# Minibinder mutants against an actinomycete antibiotic biosynthesis monooxygenase

A lone asparagine sits on a strand of this site, a small polar amide among phenylalanines, leucines and valines, with charged helices alongside. The target is an antibiotic biosynthesis monooxygenase from Actinomycetes, possibly a single domain of it.

Target sequence: MVVFVNRLVLTGSAAELEQRYAKVADFMRAQDGIIRYRLLRSRKDPSVYFNVAEWTDQERFDRALKDPRFRSLLAPVLEVVTGEPYVTDVVLAGEAVQVG

The starting binder is a 63-residue minibinder: SRLSEEERRELSRAIHELTEERMDRFFEANAGEGGEASGEAFAEFLQMLQDEVPELKREARQQ

Predicted complex (target, then binder):
């Protein structure tokens, strides 16, 4: 499993980021190998967001990046943020214990 | 704000043009048909934008 984590800093408005990101997210959730994504907003600094996307493996993540639709959807997002991206491995994971 | 509406529009256009140029380089060199896109190459492209966009904003404020 590969997790793409991108720390985003607004250069445009929050509403624009969230609206534009939603279109990228709609594309991503249809791709083979997507597990989950979240766009997170820092409570401490509302100009900061985190994009966290979980993929089954790097090959499927890379395949999604090659799709021309990704480029066309990404371009408007990058007009309103800059990013500090990380491609990461999962080194510890767990689920909550269900309580009846 | 320190920028007029016209100055904000010009800055937005400059950011758009820079973004499109760097994106063209990434997708022509690394993605699309026959390209070898990777998450690491994509991360490097985003890092370049992170370095360049704030410089454009600083220059616009110093006019």
């Amino acid at each position: 499993m590969v997790v793409f984590v991108n720390r985003l800093v607004l250069t445009g408005s929050a509403a624009e980021l969230e609206q534009r990101y939603a279109k990228v997210a709609d594309f991503m959730r249809a791709q083979d190998g997507i597990i989950r994504y979240r766009l997170l907003r820092s409570r401490k600094d509302p100009s900061v967001y985190f994009n966290v996307a979980e993929w089954t493996d790097q090959e499927r993540f890379d395949r999604a990046l090659k799709d021309p639709r990704f480029r066309s959807l990404l371009a408007p997002v990058l007009e309103v943020v800059t990013g500090e991206p990380y491609v990461t491995d999962v080194v510890l994971a767990g689920e909550a214990v269900q309580v009846g | 704000s320190r920028l007029s509406e016209e100055e904000r529009r010009e800055l937005s256009r400059a950011i758009h043009e820079l973004t499109e140029e760097r994106m063209d380089r990434f997708f022509e060199a690394n993605a699309g048909e026959g390209g070898e896109a990777s998450g690491e190459a994509f991360a490097e492209f985003l890092q370049m934008l992170q370095d360049e966009v704030p410089e454009l904003k600083r220059e616009a404020r110093q006019q």

All structures and binding outcomes here are computed, and none has been checked by experiment. Each mutant is made from the template, the best design so far, and compared with it. Residues belong to the binder unless labelled as the target's. The first template is the starting binder, which the prediction cannot place reliably on the target.

## Helix 2 and the target's strands

The binder is altered by A37M+S38Y+L46M+V53I, and its predicted grip loosens. All four mutations lie in helix 2. Neither mutant nor template docks convincingly, so contacts offer no explanation, and the template stays.

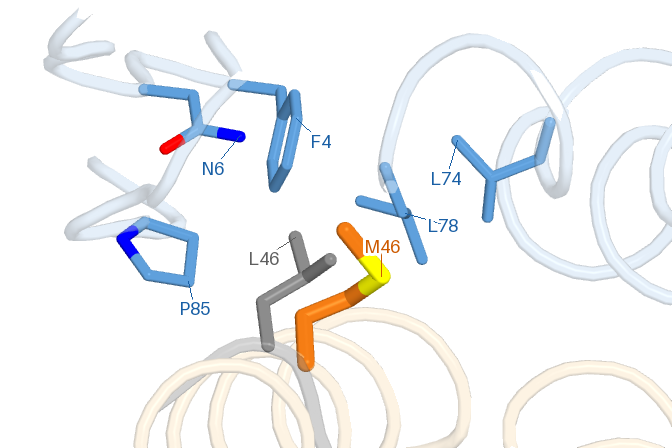
L46M near target F4, L74 and P85, with the old side chain in gray, the new one in orange and target residues in blue. Each close-up shows one of several predicted models, with close polar atoms joined by dashes; the text follows the consensus of the predictions, so the two can differ.

With Q47H+Q50Y introduced, predicted affinity rises sharply. A defined pose appears, with H47 lying against target E84 and P85. Y50 hydrogen-bonds to the strand asparagine, target N6, and packs against target L78, V81, T82 and G83. Tyrosine plausibly suits this spot because its ring covers nonpolar surface while its hydroxyl can reach the amide, although the mutations are not tested separately. This mutant becomes the template.

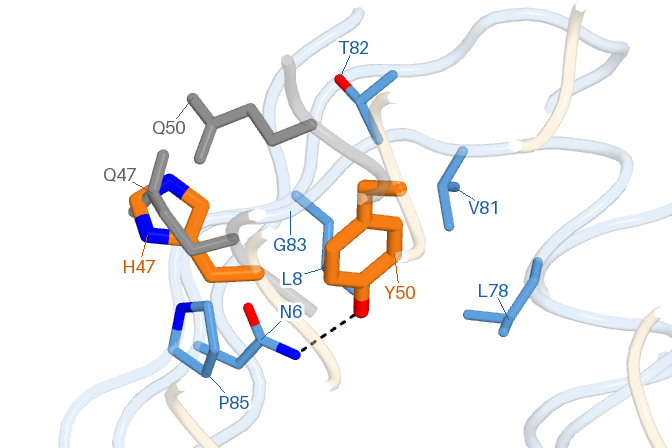
Q50Y and Q47H with target N6, L78, V81, G83 and P85.

The E20T+L46S variant is predicted to be a much weaker binder than the template. It has no dependable pose. In the template, E20 of helix 1 rests on target S72, and L46 on target L78. Serine gives up most of leucine's nonpolar surface, a likely cost, but T20 may contribute too.

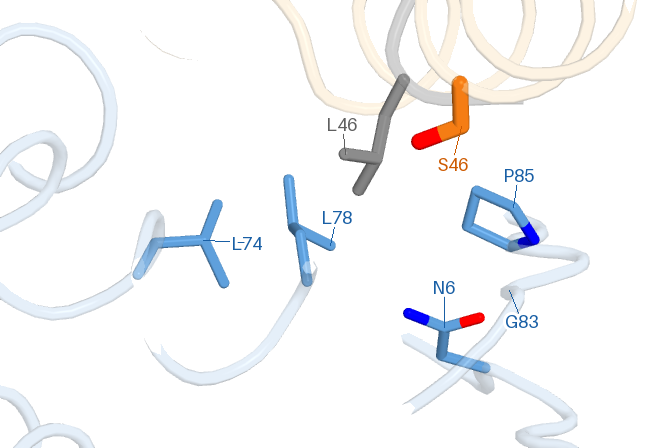
L46S with target L74, L78 and P85.

Model output for E20D+H47Q: severely impaired binding. D20 leaves target S72 and only grazes target R71. Q47 loses target E84, keeps target P85 and hydrogen-bonds to the backbone of target G83. Elsewhere Y50 gains target P85 and K57 bonds to target T11, while M23 trades target L74 and A75 for F70, and F27 loses target R71. Helix 1 may be seated less well, and the template stays.

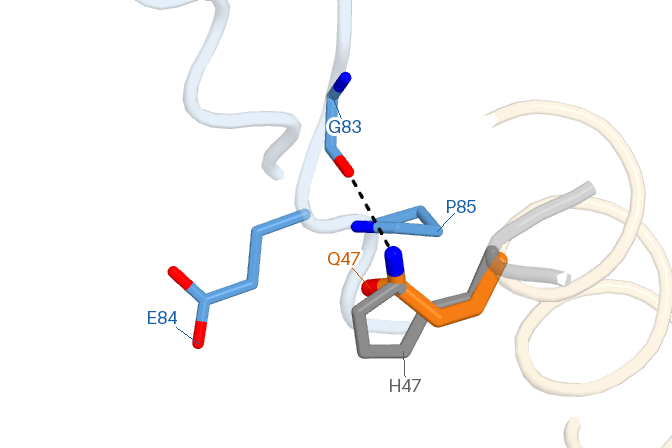
H47Q with target G83, E84 and P85.

## Helix 1 and the target's helices

Against the template, E20D+M23F is predicted to leave binding about unchanged. D20 exchanges target S72 for a backbone hydrogen bond with target R71. M23 touches target R71, L74 and A75, whereas the F23 ring reaches target F70, R71 and L74. Lost contacts may offset this: H16 with target E79, F27 with target R71, and G39 with target D62. Neither mutation is kept.

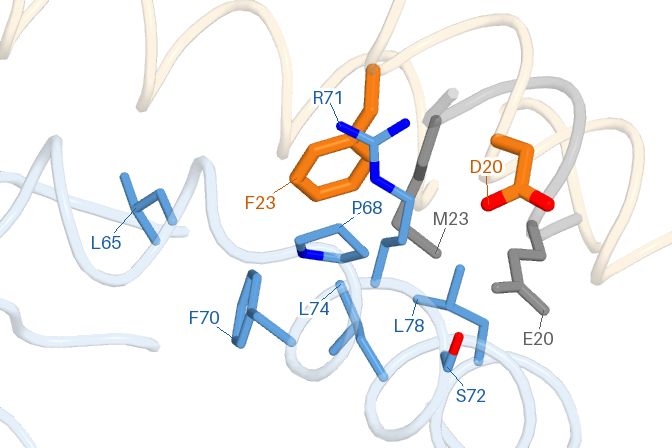
M23F and E20D with target F70, R71, S72 and L74.

The predicted binding call for S12F+A43L is a large loss. The binder no longer settles in place. Phenylalanine cannot make the hydrogen bond from S12 to target E79, and leucine may be too bulky where A43 meets target P85. Either could be responsible.

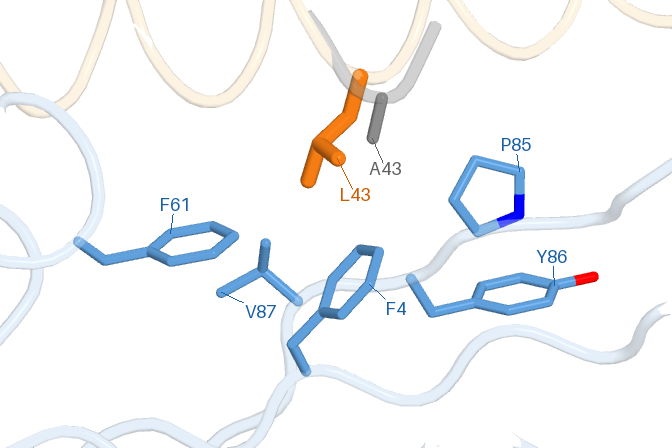
A43L with target F4, F61, P85 and V87.

The binder is altered by M23F+F27L+A41R+H47Q, and its modelled grip tightens. F23 again reaches target F70, R71 and L74. F27 spans target L65, K66 and R71, but the smaller L27 touches only target K66, perhaps making room for the new ring. Q47 again trades target E84 for the backbone of target G83, and position 41 stays clear of the target.

Nearby, E20 leaves target S72 for a salt bridge with target R71, S38 bonds to target D62 and L46 gains target F4, while H16 loses target E79. No single mutation can take the credit, and all four enter the template.

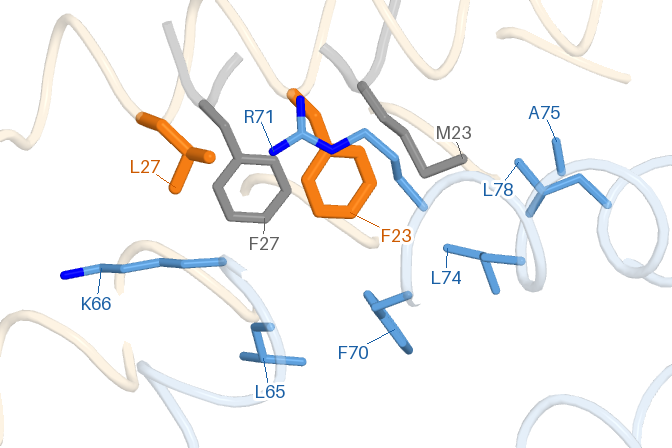
M23F and F27L with target L65, K66, F70, R71 and L74.

With H16A+E20D introduced, computed affinity rises. H16 packs against target A75, which A16 merely brushes. D20 keeps the packing and salt bridge of E20 with target R71 and adds a backbone hydrogen bond, while F42 gains target F4. E20D has now appeared in losing, neutral and winning mutants, so its value probably depends on its neighbours. Both mutations are carried forward.

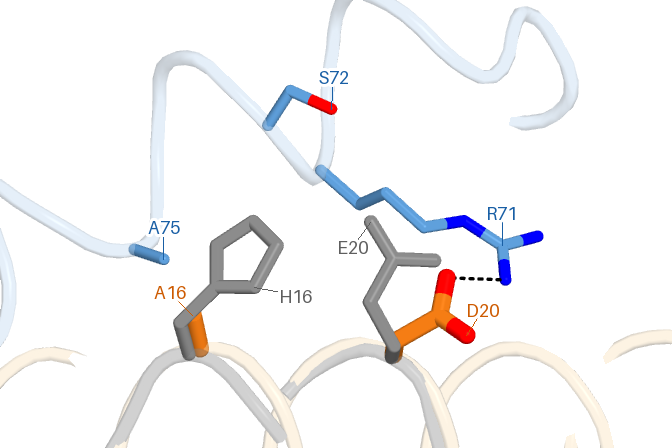
E20D and H16A with target R71, S72 and A75.

## The nonpolar core and its polar rim

The A31E+L46M variant is no different from the template in predicted binding. Loop position 31 makes no lasting target contact with either side chain. M46 keeps target P85 and swaps target F4 for L74, while Y50 picks up target L8. A flexible nonpolar chain seems able to stand in for leucine, but the template stays.

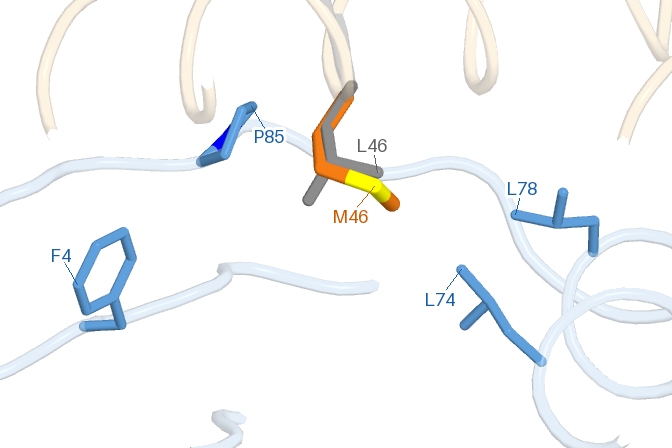
L46M with target F4, L74, L78 and P85.

Model output for I15W+F23W: greatly impaired binding. No reliable pose remains. In the template, I15 leans on target E79 and F23 fits against target F70, R71 and L74. Tryptophan may overfill either space.

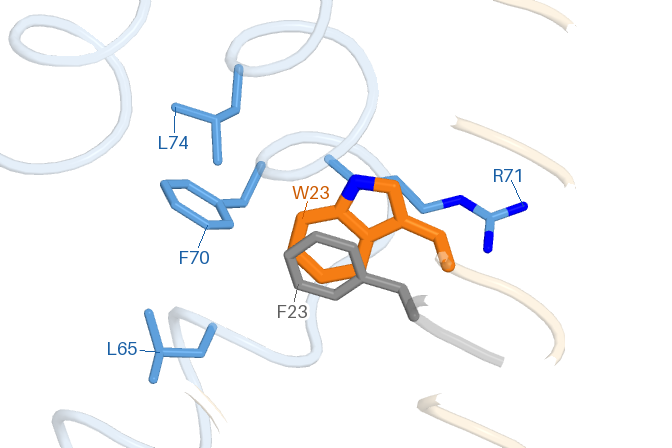
F23W with target L65, F70, R71 and L74.

Against the template, S12N+A16E+D24E+Y50L is predicted to make a far poorer binder. Its placement is uncertain. Leucine lacks both the hydroxyl that can bond to target N6 and the ring that spreads over the neighbouring strand. The other mutations alter the S12 bond to target E79, the light A16 contact with target A75 and the D24 salt bridge with target R71. Losing Y50 is a plausible cause, though not an isolated one.

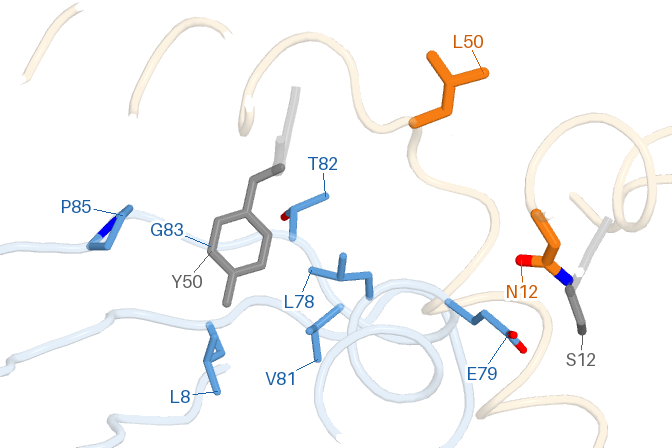
Y50L and S12N laid onto the earlier design's pose, with target L8, L78, E79, T82 and P85.

The computed binding call for T19L+F23Q is a heavy loss. The mutant fails to dock convincingly. Glutamine puts a polar amide where F23 covers target F70 and L74, and leucine may crowd the spot where T19 meets target A75 and L78.

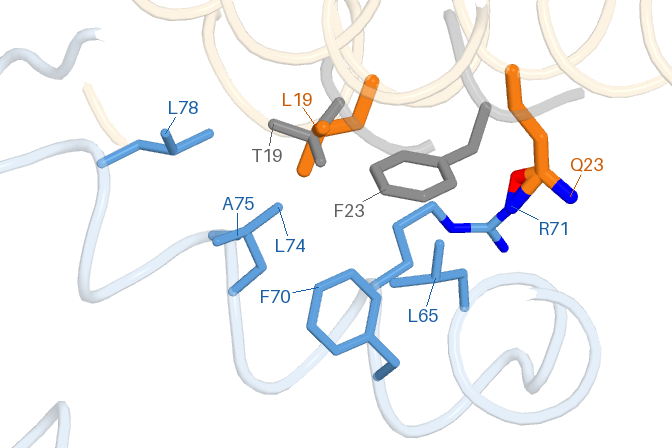
F23Q and T19L with target F70, R71, L74, A75 and L78.

## The connecting loop and the interface edges

The binder is altered by S12D+G35S, and its predicted grip loosens greatly. The pose is lost. Aspartate puts a negative charge where S12 bonds to the acidic target E79, so repulsion is possible. G35 only skims target Q58, but the loop may need a backbone shape that glycine adopts more easily than serine.

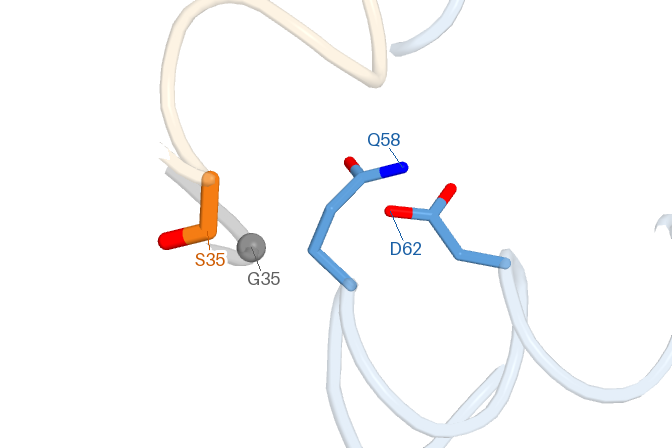
G35S with target Q58 and D62.

With E33V+P54A introduced, modelled affinity rises. E33 has no lasting target contact, V33 just brushes target D62, and position 54 grazes target T82 both before and after. The clearer change is at K57, which gains hydrogen bonds to the backbone of target L78 and V81. Removing a proline may let helix 2 run more regularly and position this lysine, and removing an acid near target D62 may also help. Both mutations enter the template.

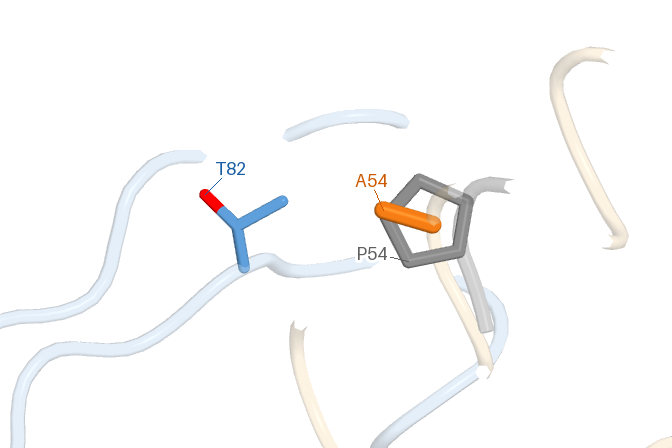
P54A beside target T82.

## The length of helix 2 and its helix 1 neighbours

The S38E+G39I+L46K+A54T variant is expected to bind far more weakly than the template. It finds no settled pose. Glutamate brings like charge to where S38 bonds with target D62, and lysine puts a charge where L46 meets the nonpolar target F4 and P85. I39 adds bulk near target Q58 and V87, as T54 does near target T82. Their separate costs are unknown.

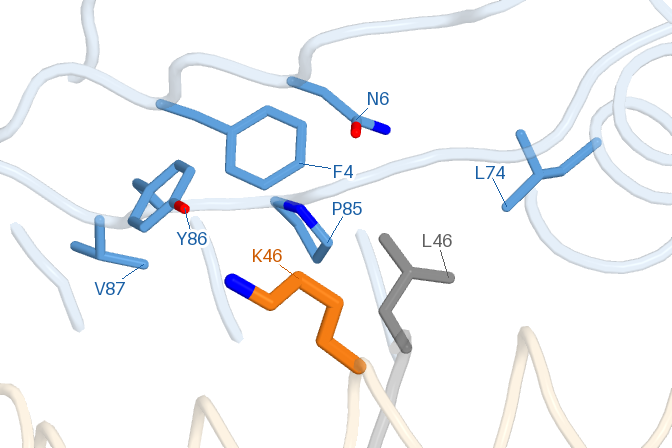
L46K with target F4, L74, P85 and V87.

Model output for D24N+L46W+L49E+Y50W: strongly impaired binding. Again the binder cannot be placed with confidence. N24 removes the charge that pairs with target R71, and E49 replaces a leucine lying on target L78. The tryptophans may be too large for the spaces that L46 and Y50 fill near target P85 and N6.

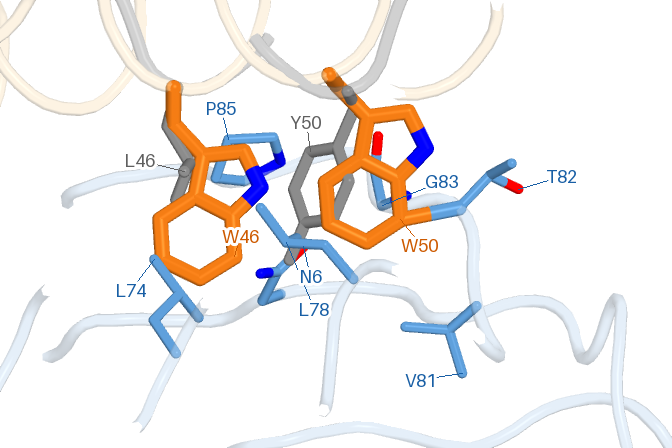
Y50W and L46W with target N6, L74, L78 and P85.

Against the template, E7Q+L46M is predicted to leave an essentially unchanged binder. Position 7 in helix 1 stays off the target. M46 again keeps target P85 and exchanges target F4 for L74, and Y50 again gains target L8. This supports methionine as a workable substitute, though it is not adopted.

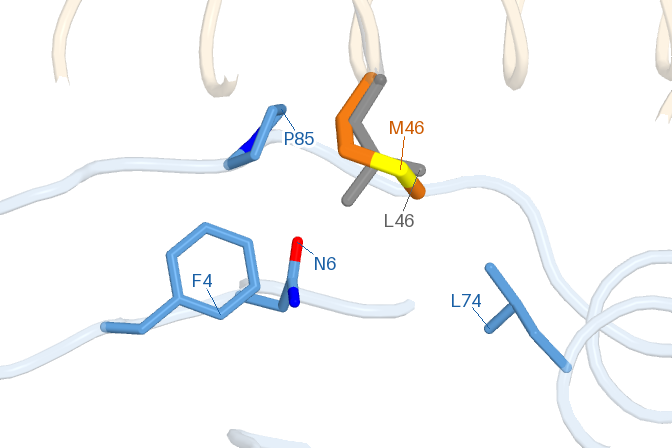
L46M with target F4, N6, L74 and P85.

The predicted binding call for D24Y+G39Q is a loss. G39 only skims the surface, whereas Q39 packs against target V2, Q58 and V87 and hydrogen-bonds to target Q58. However, Y24 gives up the salt bridge with target R71, and D20 loses its packing and backbone bond to that same arginine. The weakened hold there probably outweighs the new contacts, and the template stays.

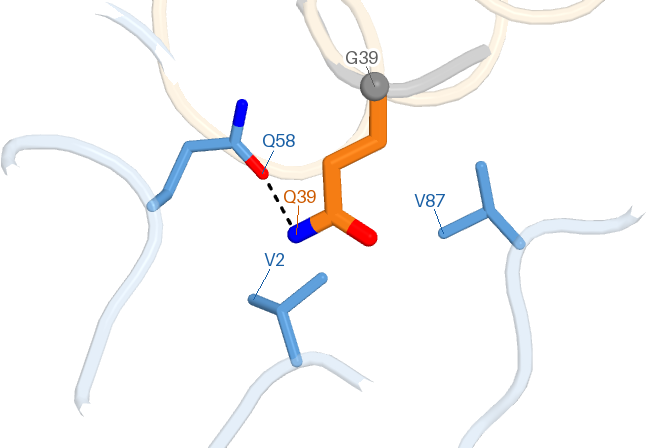
G39Q with target V2, Q58 and V87.

The binder is altered by S12A+E59Q, and its predicted grip stays about as it was. A12 only brushes target E79, and position 59 in helix 2 has no lasting target contact either way. The S12 hydrogen bond therefore looks dispensable. If position 12 contributes to the earlier losses, added size or charge is the likelier reason. The template is retained.

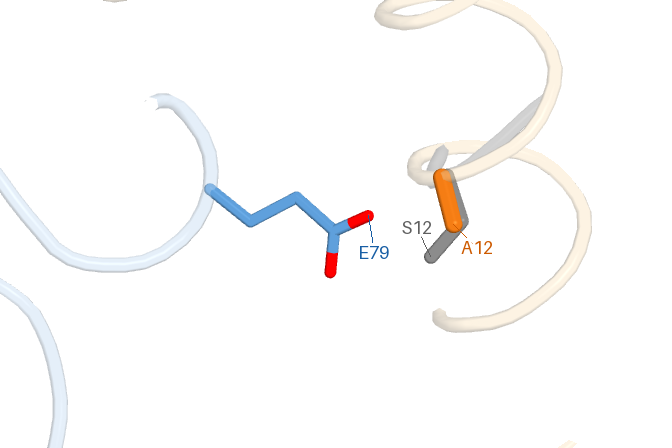
S12A beside target E79.

## The whole interface

The best design is the template produced by E33V+P54A, which has a confident pose and is predicted to bind far better than the start. Overall it carries H16A+E20D+M23F+F27L+E33V+A41R+Q50Y+P54A, with position 47 back at glutamine.

Final sequence: SRLSEEERRELSRAIAELTDERFDRFLEANAGVGGEASGERFAEFLQMLYDEVAELKREARQQ

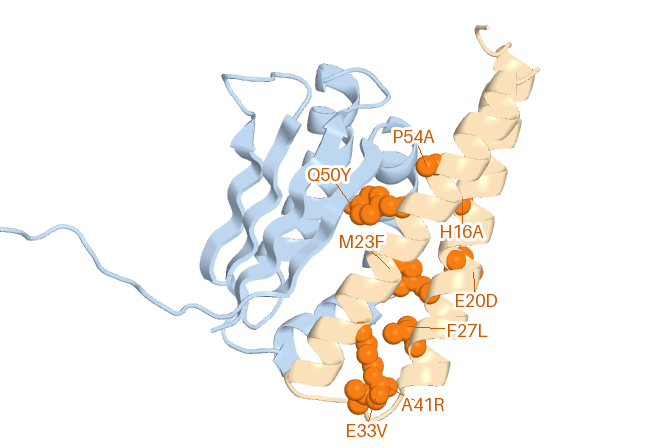
The final complex, with the target in pale blue, the binder in pale orange and side chains that differ from the start as orange spheres.

The predictions favor a nonpolar core of moderately sized side chains. Tyrosine at 50 bonds to target N6 and covers target L78, T82, G83 and P85. Position 46 takes leucine or methionine, F42 meets target F4, F61 and L65, and L49 and V53 rest on target L78. From helix 1, F23 lies on target F70 and L74, with the smaller L27 nearby.

Around that core, the predictions favor complementary polar groups: D20 and D24 at target R71, S38 at target D62, Q47 at the backbone of target G83, and K57 at target T11 and the backbone from target L78 to V81. Position 12 does well with serine or alanine, and the best design has alanine in place of proline at 54.

They disfavor mutants that put tryptophan in the core, polar or charged side chains at 23, 46 or 49, or acids opposite target D62 and E79, and those that give up Y50 or D24. These mutations all come in combinations, so each warning is an inference about its share of the predicted loss.